# Side-chain swaps in a minibinder against a nucleotidyltransferase

The target is a nucleotidyltransferase from Bacteroidota, or possibly one domain of it. Its site spans a largely hydrophobic helical surface, an exposed strand edge and nearby loops.

Target sequence: MANNTSDSLLTVCKLLQKYQVLYLLVGGTAVALNGYFRLSINDSGELTDKPDIDVWFNPTYENYFKLIGVIEELDYDVSEYKNEKSPNPHSSFFKLKFDEFSLDLIPQIKAPVKFIDAYKRKDTIEIEGISINVIGYPDLILDKQALGRKKDLDDVQQLKNLKNKN

Starting binder, 90 residues: MEATIREFERLLARYHQVVDDSVSNPNETEEQAKAAKRELFLLLVQRLQVMARGRREMLRAAGLPVPTKADWPLIHVRYKSRDELHRLAN

In silico complex, binder last:
């Protein structure tokens, strides 16, 4: 049955749509969705780079509480956050751990890009009525360049190489 | 272990095929590009499932407990700067 998809990335995106959360998939997931995929298992069978999925959410009060609703439906205790009188969405980082991956919910990326502007440039993927929102290619490149780690710059180079093959 | 490696190799081959089909099509339509991204997303989901199975196999082989969802509390941090956020997310 599809119960191993109940805690999958697709299930998370389905809940984000259900609660009308404004979000963008960013980071390595966005790189993979643009065609560059690095997959490695070391000689001991350990997976390199924990599978972190990064979700950039719009840090408004309304969107924040919608996101809290998603977290609650994923079976986390949100009582501390649900009734908070003065939350600060702009400074709130959440990490949720699932069997398949860790989910980072972040209110900003490293590049100096406002969420609303990036959202207008998003890529949208439709799977069985589920909308999946992904950071647009130019903003992904800007964010990887701003992050600036060796792996981020390698990602930029590989993505640019794929574009140039056309 | 070997089965997990073969699964990753199969997924990587499918990834390369989807990418190659997309970039080698000089007349690619918007709908073809969307279909390719849809397939890449589904491959990503399958990859995550294979990685989770591999982690479970490693834990069992080492005689270590396999964590359940109850072992993972919600993590929330109020960070003070953009640099702090990205250290936490790494």
């Amino acid at each position: 049955m599809a119960n191993n998809t109940s805690d999958s990335l697709l299930t998370v995106c389905k809940l984000l749509q259900k609660y009308q959360v404004l979000y963008l998939l960013v980071g390595g997931t966005a790189v993979a969705l643009n065609g560059y995929f690095r997959l490695s298992i070391n000689d001991s069978g350990e997976l390199t780079d924990k599978p972190d999925i990064d979700v950039w959410f719009n840090p408004t009060y309304e969107n924040y509480f919608k996101l809290i609703g998603v977290i609650e439906e994923l079976d986390y205790d949100v009582s501390e956050y649900k009734n908070e009188k003065s939350p600060n969405p702009h400074s709130s980082f959440f990490k949720l751990k699932f069997d398949e991956f860790s989910l980072d919910l972040i209110p900003q990326i490293k590049a100096p890009v406002k969420f609303i502007d990036a959202y207008k440039r998003k890529d949208t993927i439709e799977i069985e009525g589920i909308s999946i929102n992904v950071i647009g290619y130019p903003d992904l490149i800007l964010d990887k360049q701003a992050l600036g780690r060796k792996k981020d710059l390698d990602d930029v180079q590989q993505l640019k190489n794929l574009k140039n093959k056309n | 272990m070997e089965a997990t490696i073969r699964e990753f190799e199969r997924l990587l081959a499918r990834y390369h095929q989807v990418v190659d089909d997309s970039v080698s099509n000089p007349n690619e339509t918007e709908e073809q590009a969307k279909a390719a991204k849809r397939e890449l997303f589904l491959l990503l989901v399958q990859r995550l499932q294979v990685m989770a199975r591999g982690r479970r196999e490693m834990l069992r082989a080492a005689g270590l407990p396999v964590p359940t969802k109850a072992d993972w509390p919600l993590i929330h941090v109020r960070y003070k700067s953009r640099d702090e956020l990205h250290r936490l997310a790494n």

All structures and binding effects here are computed rather than measured, and could be wrong. Each step makes swaps in the reference, the best binder so far, beginning with the starting design.

## Y to F at position 15

Should this variant be considered a downgrade from the reference? Yes, a large predicted downgrade. In the binder's first helix, Y15 lies against target A32 and F37. Phenylalanine keeps F37 but trades A32 for G35, and binder K37 loses its salt bridge to target D123. The hydroxyl may help seat this helix.

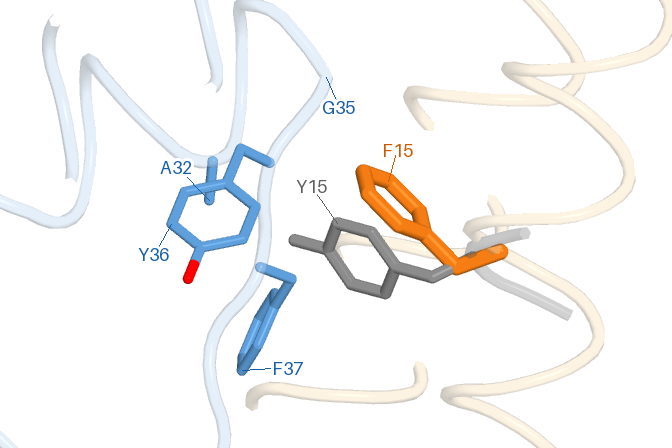
Y to F at position 15 beside target A32, G35, Y36 and F37, with the old side chain gray, the new one orange and target residues blue. These views use one predicted model apiece and draw its polar contacts as dashes; the text goes by what most predictions agree on, which may be fewer bonds.

## L to M at position 74

How would binding shift with this swap? It is predicted to weaken sharply. On the binder's strand, both side chains meet target I71, Y76, Y81, F94 and L96, so local contacts do not explain the loss. Flexible methionine may cost more to immobilize.

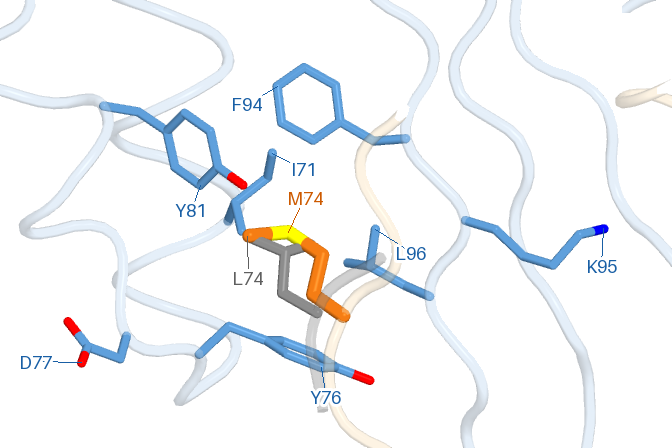
L to M at position 74, among target I71, Y76, Y81, F94 and L96.

## L to F at position 40, L to K at 48, Q to N at 49

Are these second-helix swaps expected to enhance or reduce affinity? Neither. Binder F40 keeps target L33 and adds G35. Binder K48 trades target L9 and P51 for I53 while keeping F101, perhaps through its long hydrocarbon stem. Position 49 remains peripheral.

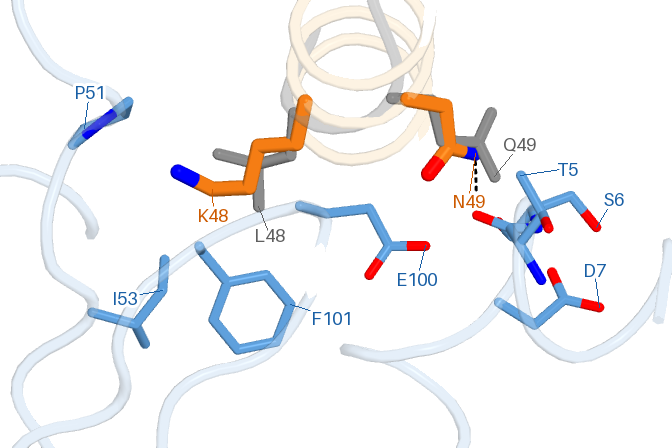
L to K at position 48 and Q to N at 49, near target P51, I53, E100 and F101.

## R to F at position 38, R to Q at 47 and 56

Is this variant a downgrade? Yes, a large one in the prediction, and the binder shifts. Its F38 adds hydrophobic contacts with target L33 and I132, but position 47 loses its hold on the target's F37–L39 loop. At 56, a salt bridge to target D99 becomes a hydrogen bond. No single swap can be blamed.

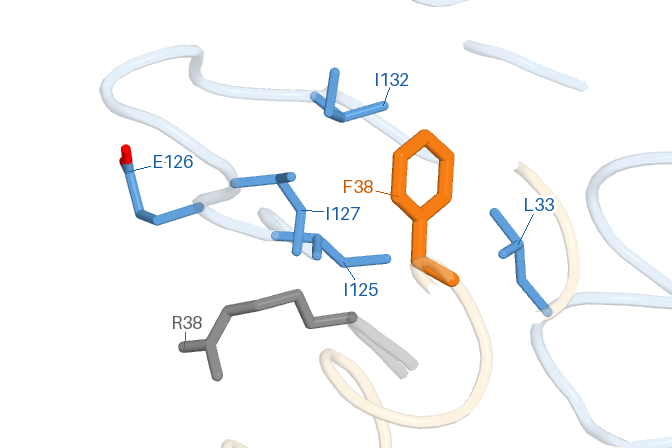
R to F at position 38, beside target L33, I125, I127 and I132.

## V to P at position 23

What would this swap do to binding? It would likely weaken it greatly. Binder V23 only grazes target L162 and N166, and proline grazes just N166. Lacking a backbone NH, proline may distort the first helix, consistent with binder F8 and Y15 losing contacts.

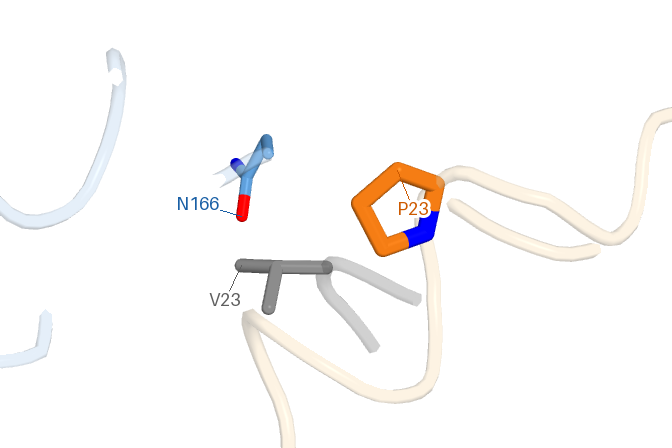
V to P at position 23 near target N166, with the old binder laid onto the new pose.

## M to R at position 51, P to E at 73, Y to F at 79

Is this trio expected to raise or lower affinity? To lower it greatly, with no reliable placement of the binder. Putting charge where binder M51 meets target L47 and P51 could be costly, but the effects cannot be separated.

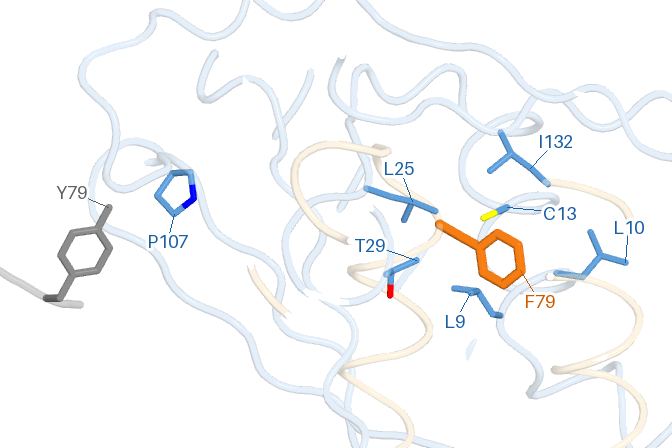
Y to F at position 79, with the variant laid onto the earlier pose and target L9, L25, T29 and P107 drawn.

## Y to F at position 79

Is this swap alone a downgrade? No, a predicted upgrade, and it becomes the reference. In the loop after the binder's strand, the ring gives up hydrogen bonds to target H90 and Q108. It keeps its backbone bond to target S91 and its seat against S92, F93 and P107, suggesting that the ring matters more than the hydroxyl.

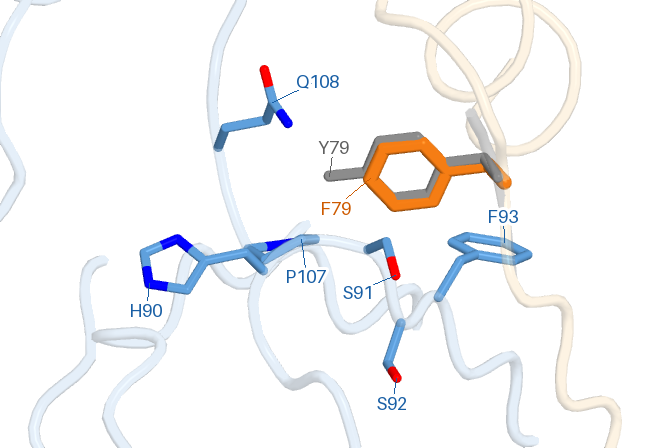
Y to F at position 79, among target H90, S91, F93, P107 and Q108.

## M to R at position 51, P to E at 73, H to F at 76

How would binding respond to these swaps? It is predicted to weaken greatly, and no dependable complex emerges to inspect. The swaps at 51 and 73 also appeared in the earlier trio that could not be placed, which casts suspicion on them.

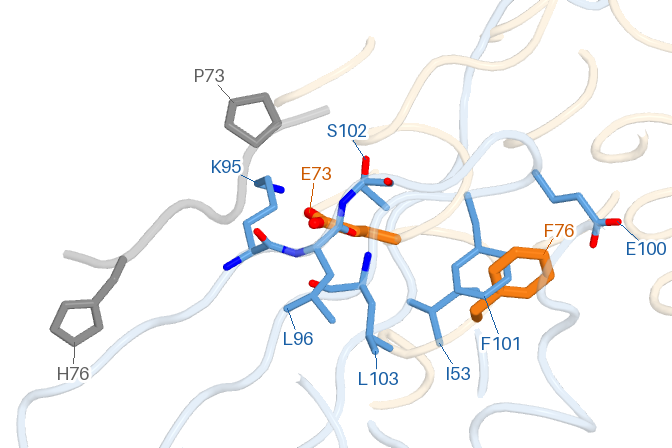
H to F at position 76 and P to E at 73, with the variant laid onto the earlier pose near target K95, L96 and K97.

## P to E at position 73

Is this swap alone expected to enhance or reduce affinity? To reduce it greatly. Proline, just before the binder's strand, makes little target contact, whereas glutamate gains a salt bridge and a backbone hydrogen bond with target K97. Those gains do not explain the outcome; proline's rigidity may help in this setting.

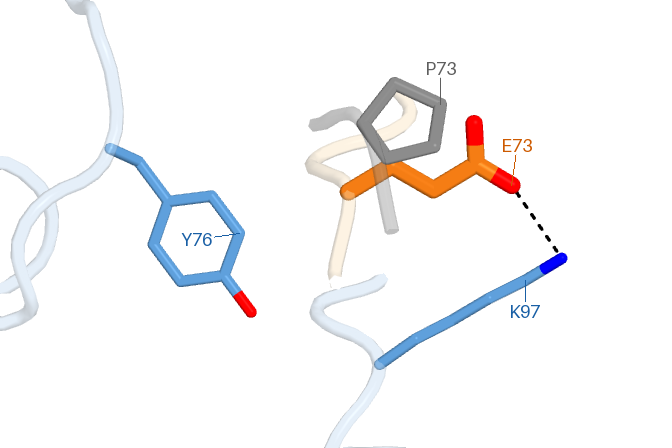
P to E at position 73, beside target Y76 and K97.

## L to N at position 48

Should this count as a downgrade? No, the prediction is essentially a lateral move. Small, polar asparagine gives up leucine's packing with target L9, P51 and F101, while binder L44 gains target A32 and L33. Like the earlier lysine, it suggests a tolerant position.

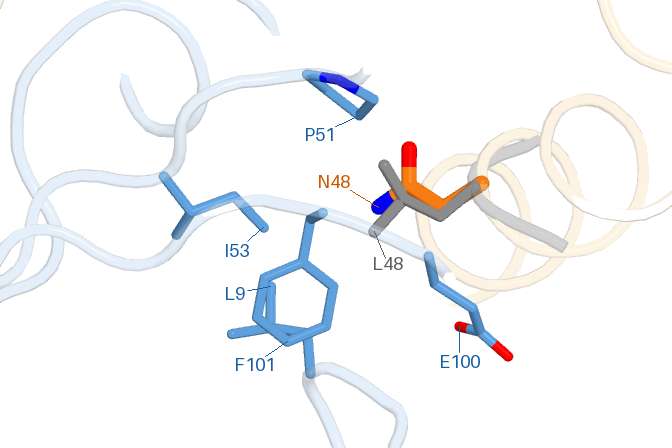
L to N at position 48, near target L9, P51, I53 and F101.

## R to P at position 82

How would binding shift here? Probably not at all. Binder R82 hydrogen-bonds to target Q108 and the backbone of I109 and K110, while proline merely brushes Q108. These bonds seem dispensable, and proline may fit because the third helix is only beginning.

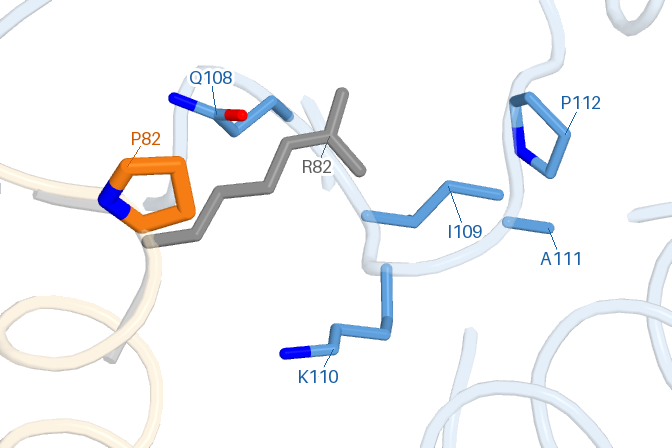
R to P at position 82, beside target Q108, I109 and K110.

## E to F at position 9, Y to F at 15, V to G at 77

Are these swaps expected to help or hurt affinity? To hurt it greatly, leaving the binder's position unresolved. Binder E9 has no lasting contact, but Y15 in this reference hydrogen-bonds to the backbone of target A32 and Y36. Glycine removes binder V77's side chain from target F93 and may loosen the strand. Their shares are unknown.

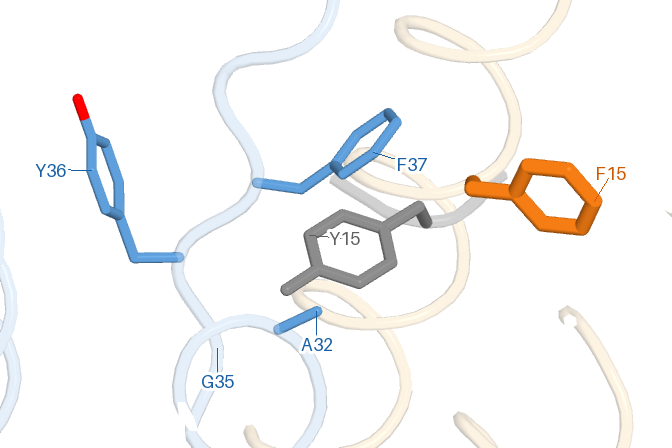
Y to F at position 15, with the variant laid onto the earlier pose near target A32, G35, Y36 and F37.

## G to L at position 54, H to F at 76 and 86

Is this variant a downgrade? No, a predicted upgrade, and all three swaps enter the reference. Binder L54 stays clear of the target but may steady the second helix. Binder F76 drops histidine's hydrogen bond to target S92 while staying against the aromatic Y81 and F94. Binder F86 moves from target L147 to I109 and K110. The credit belongs to the set.

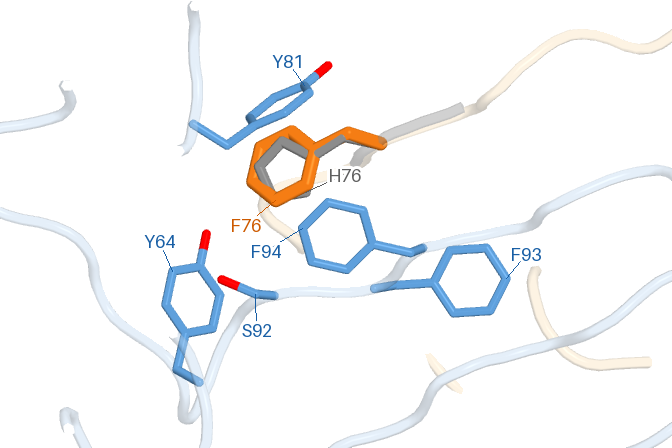
H to F at position 76, among target Y64, Y81, S92 and F94.

## P to E at position 73, L to F at 74, N to E at 90

Would binding change with these swaps? Probably not. Binder E73 again pairs with target K97, F74 keeps leucine's hydrophobic neighbors, and E90 turns a hydrogen bond with target R149 into a salt bridge. The companion swaps or the newer reference may offset the earlier cost of E73.

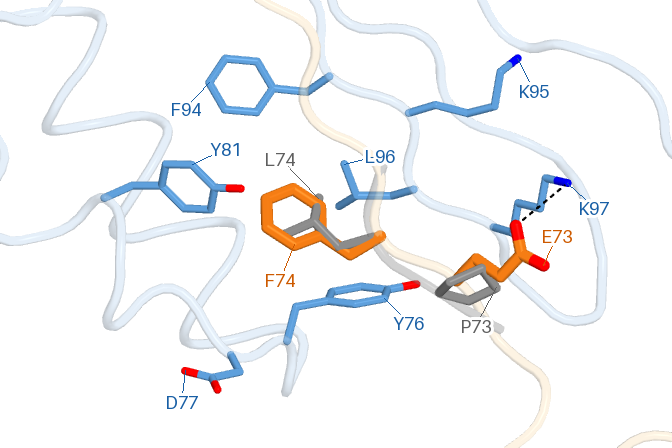
L to F at position 74 and P to E at 73, near target Y76, Y81, F94, L96 and K97.

## V to L at position 19, S to D at 24, F to V at 41

Is this set expected to enhance or reduce affinity? To reduce it. Binder L19 loses target L162, while D24 gains a salt bridge to target K165. Binder V41 reaches target I125 but loses the ring's contacts with L9 and I132. Underfilling that hydrophobic patch is a plausible cause, though not isolated.

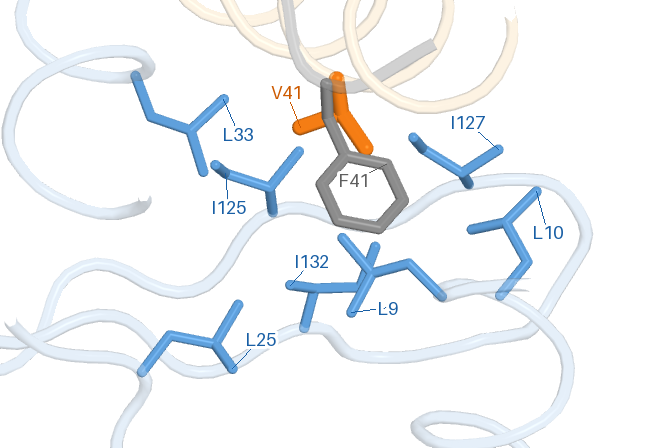
F to V at position 41, among target L9, L33, I125, I127 and I132.

## F to R at position 76

Is this a downgrade from the reference? Yes, a predicted downgrade. Arginine keeps the ring's neighbors and adds a hydrogen bond to target Y64 and a salt bridge to E84, but binder I75 and L85 lose packing. Stripping water from a charge beside aromatic residues may cost more than the new bonds repay.

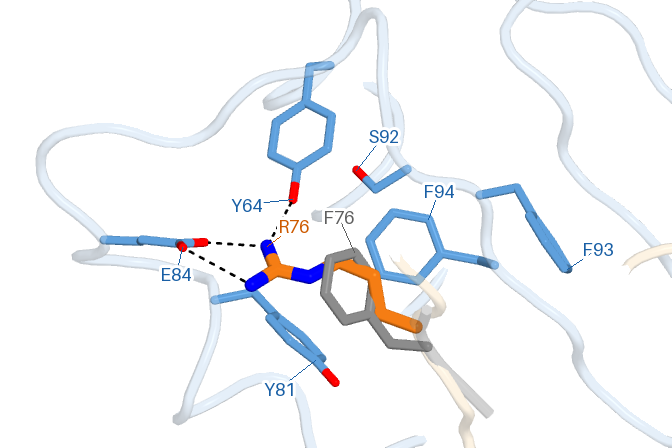
F to R at position 76, among target Y64, Y81, E84 and F94.

## L to H at position 42

How would this swap affect binding? It would probably not shift. Both side chains rest against target I127 from the binder's second helix, so this contact seems not to require a strongly hydrophobic residue.

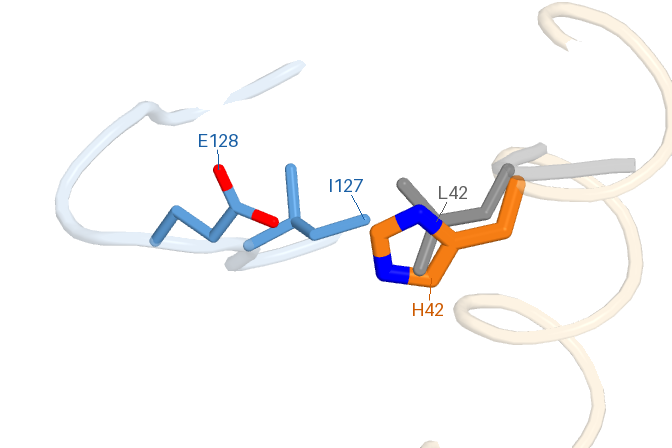
L to H at position 42, beside target I127 and E128.

## F to Y at position 79

Is this reversal expected to enhance or reduce affinity? Neither. The hydrogen bonds to target H90 and Q108 return, and the ring keeps its seat. Phenylalanine's earlier advantage evidently depends on context.

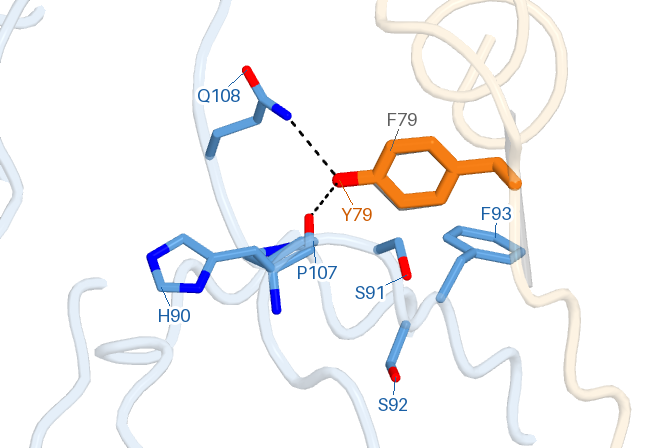
F to Y at position 79, among target H90, S91, F93, P107 and Q108.

## The resulting design

The best design carries G to L at position 54 and H to F at 76 and 86, along with Y to F at 79. It is predicted to bind far better than the start, with a confidently modelled interface.

Final binder: MEATIREFERLLARYHQVVDDSVSNPNETEEQAKAAKRELFLLLVQRLQVMARLRREMLRAAGLPVPTKADWPLIFVRFKSRDELFRLAN

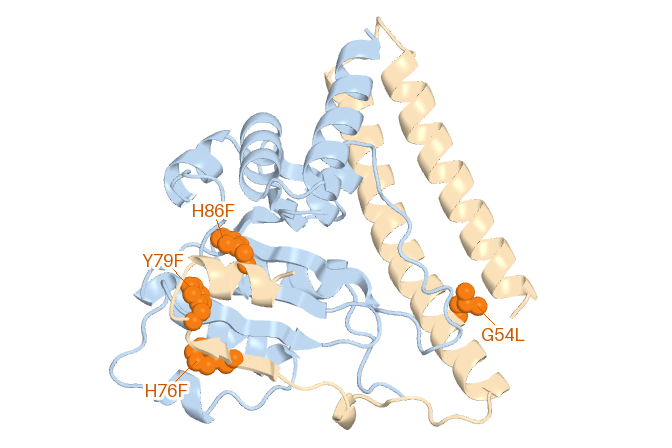
The final complex, with the target pale blue, the binder pale orange and the side chains that differ from the start as orange spheres.

## What this target wants

The predictions favor a binder strand whose I75 and V77 pair with the backbone of target K95 and F93. Around it, they favor leucine over methionine at binder position 74, phenylalanine over arginine at 76, and either tested aromatic ring at 79. Binder L54 and F86 are supported only as a set with F76.

On the helical surface, they favor tyrosine at binder position 15, with its hydroxyl, and probably a large hydrophobic residue at 41. Binder positions 42, 48 and 82 tolerate quite different side chains.

They disfavor proline at binder position 23 and glutamate at 73 on its own and, less certainly, arginine at 51 or replacing the arginines at 38, 47 and 56 together. An added salt bridge is no assurance of better predicted binding.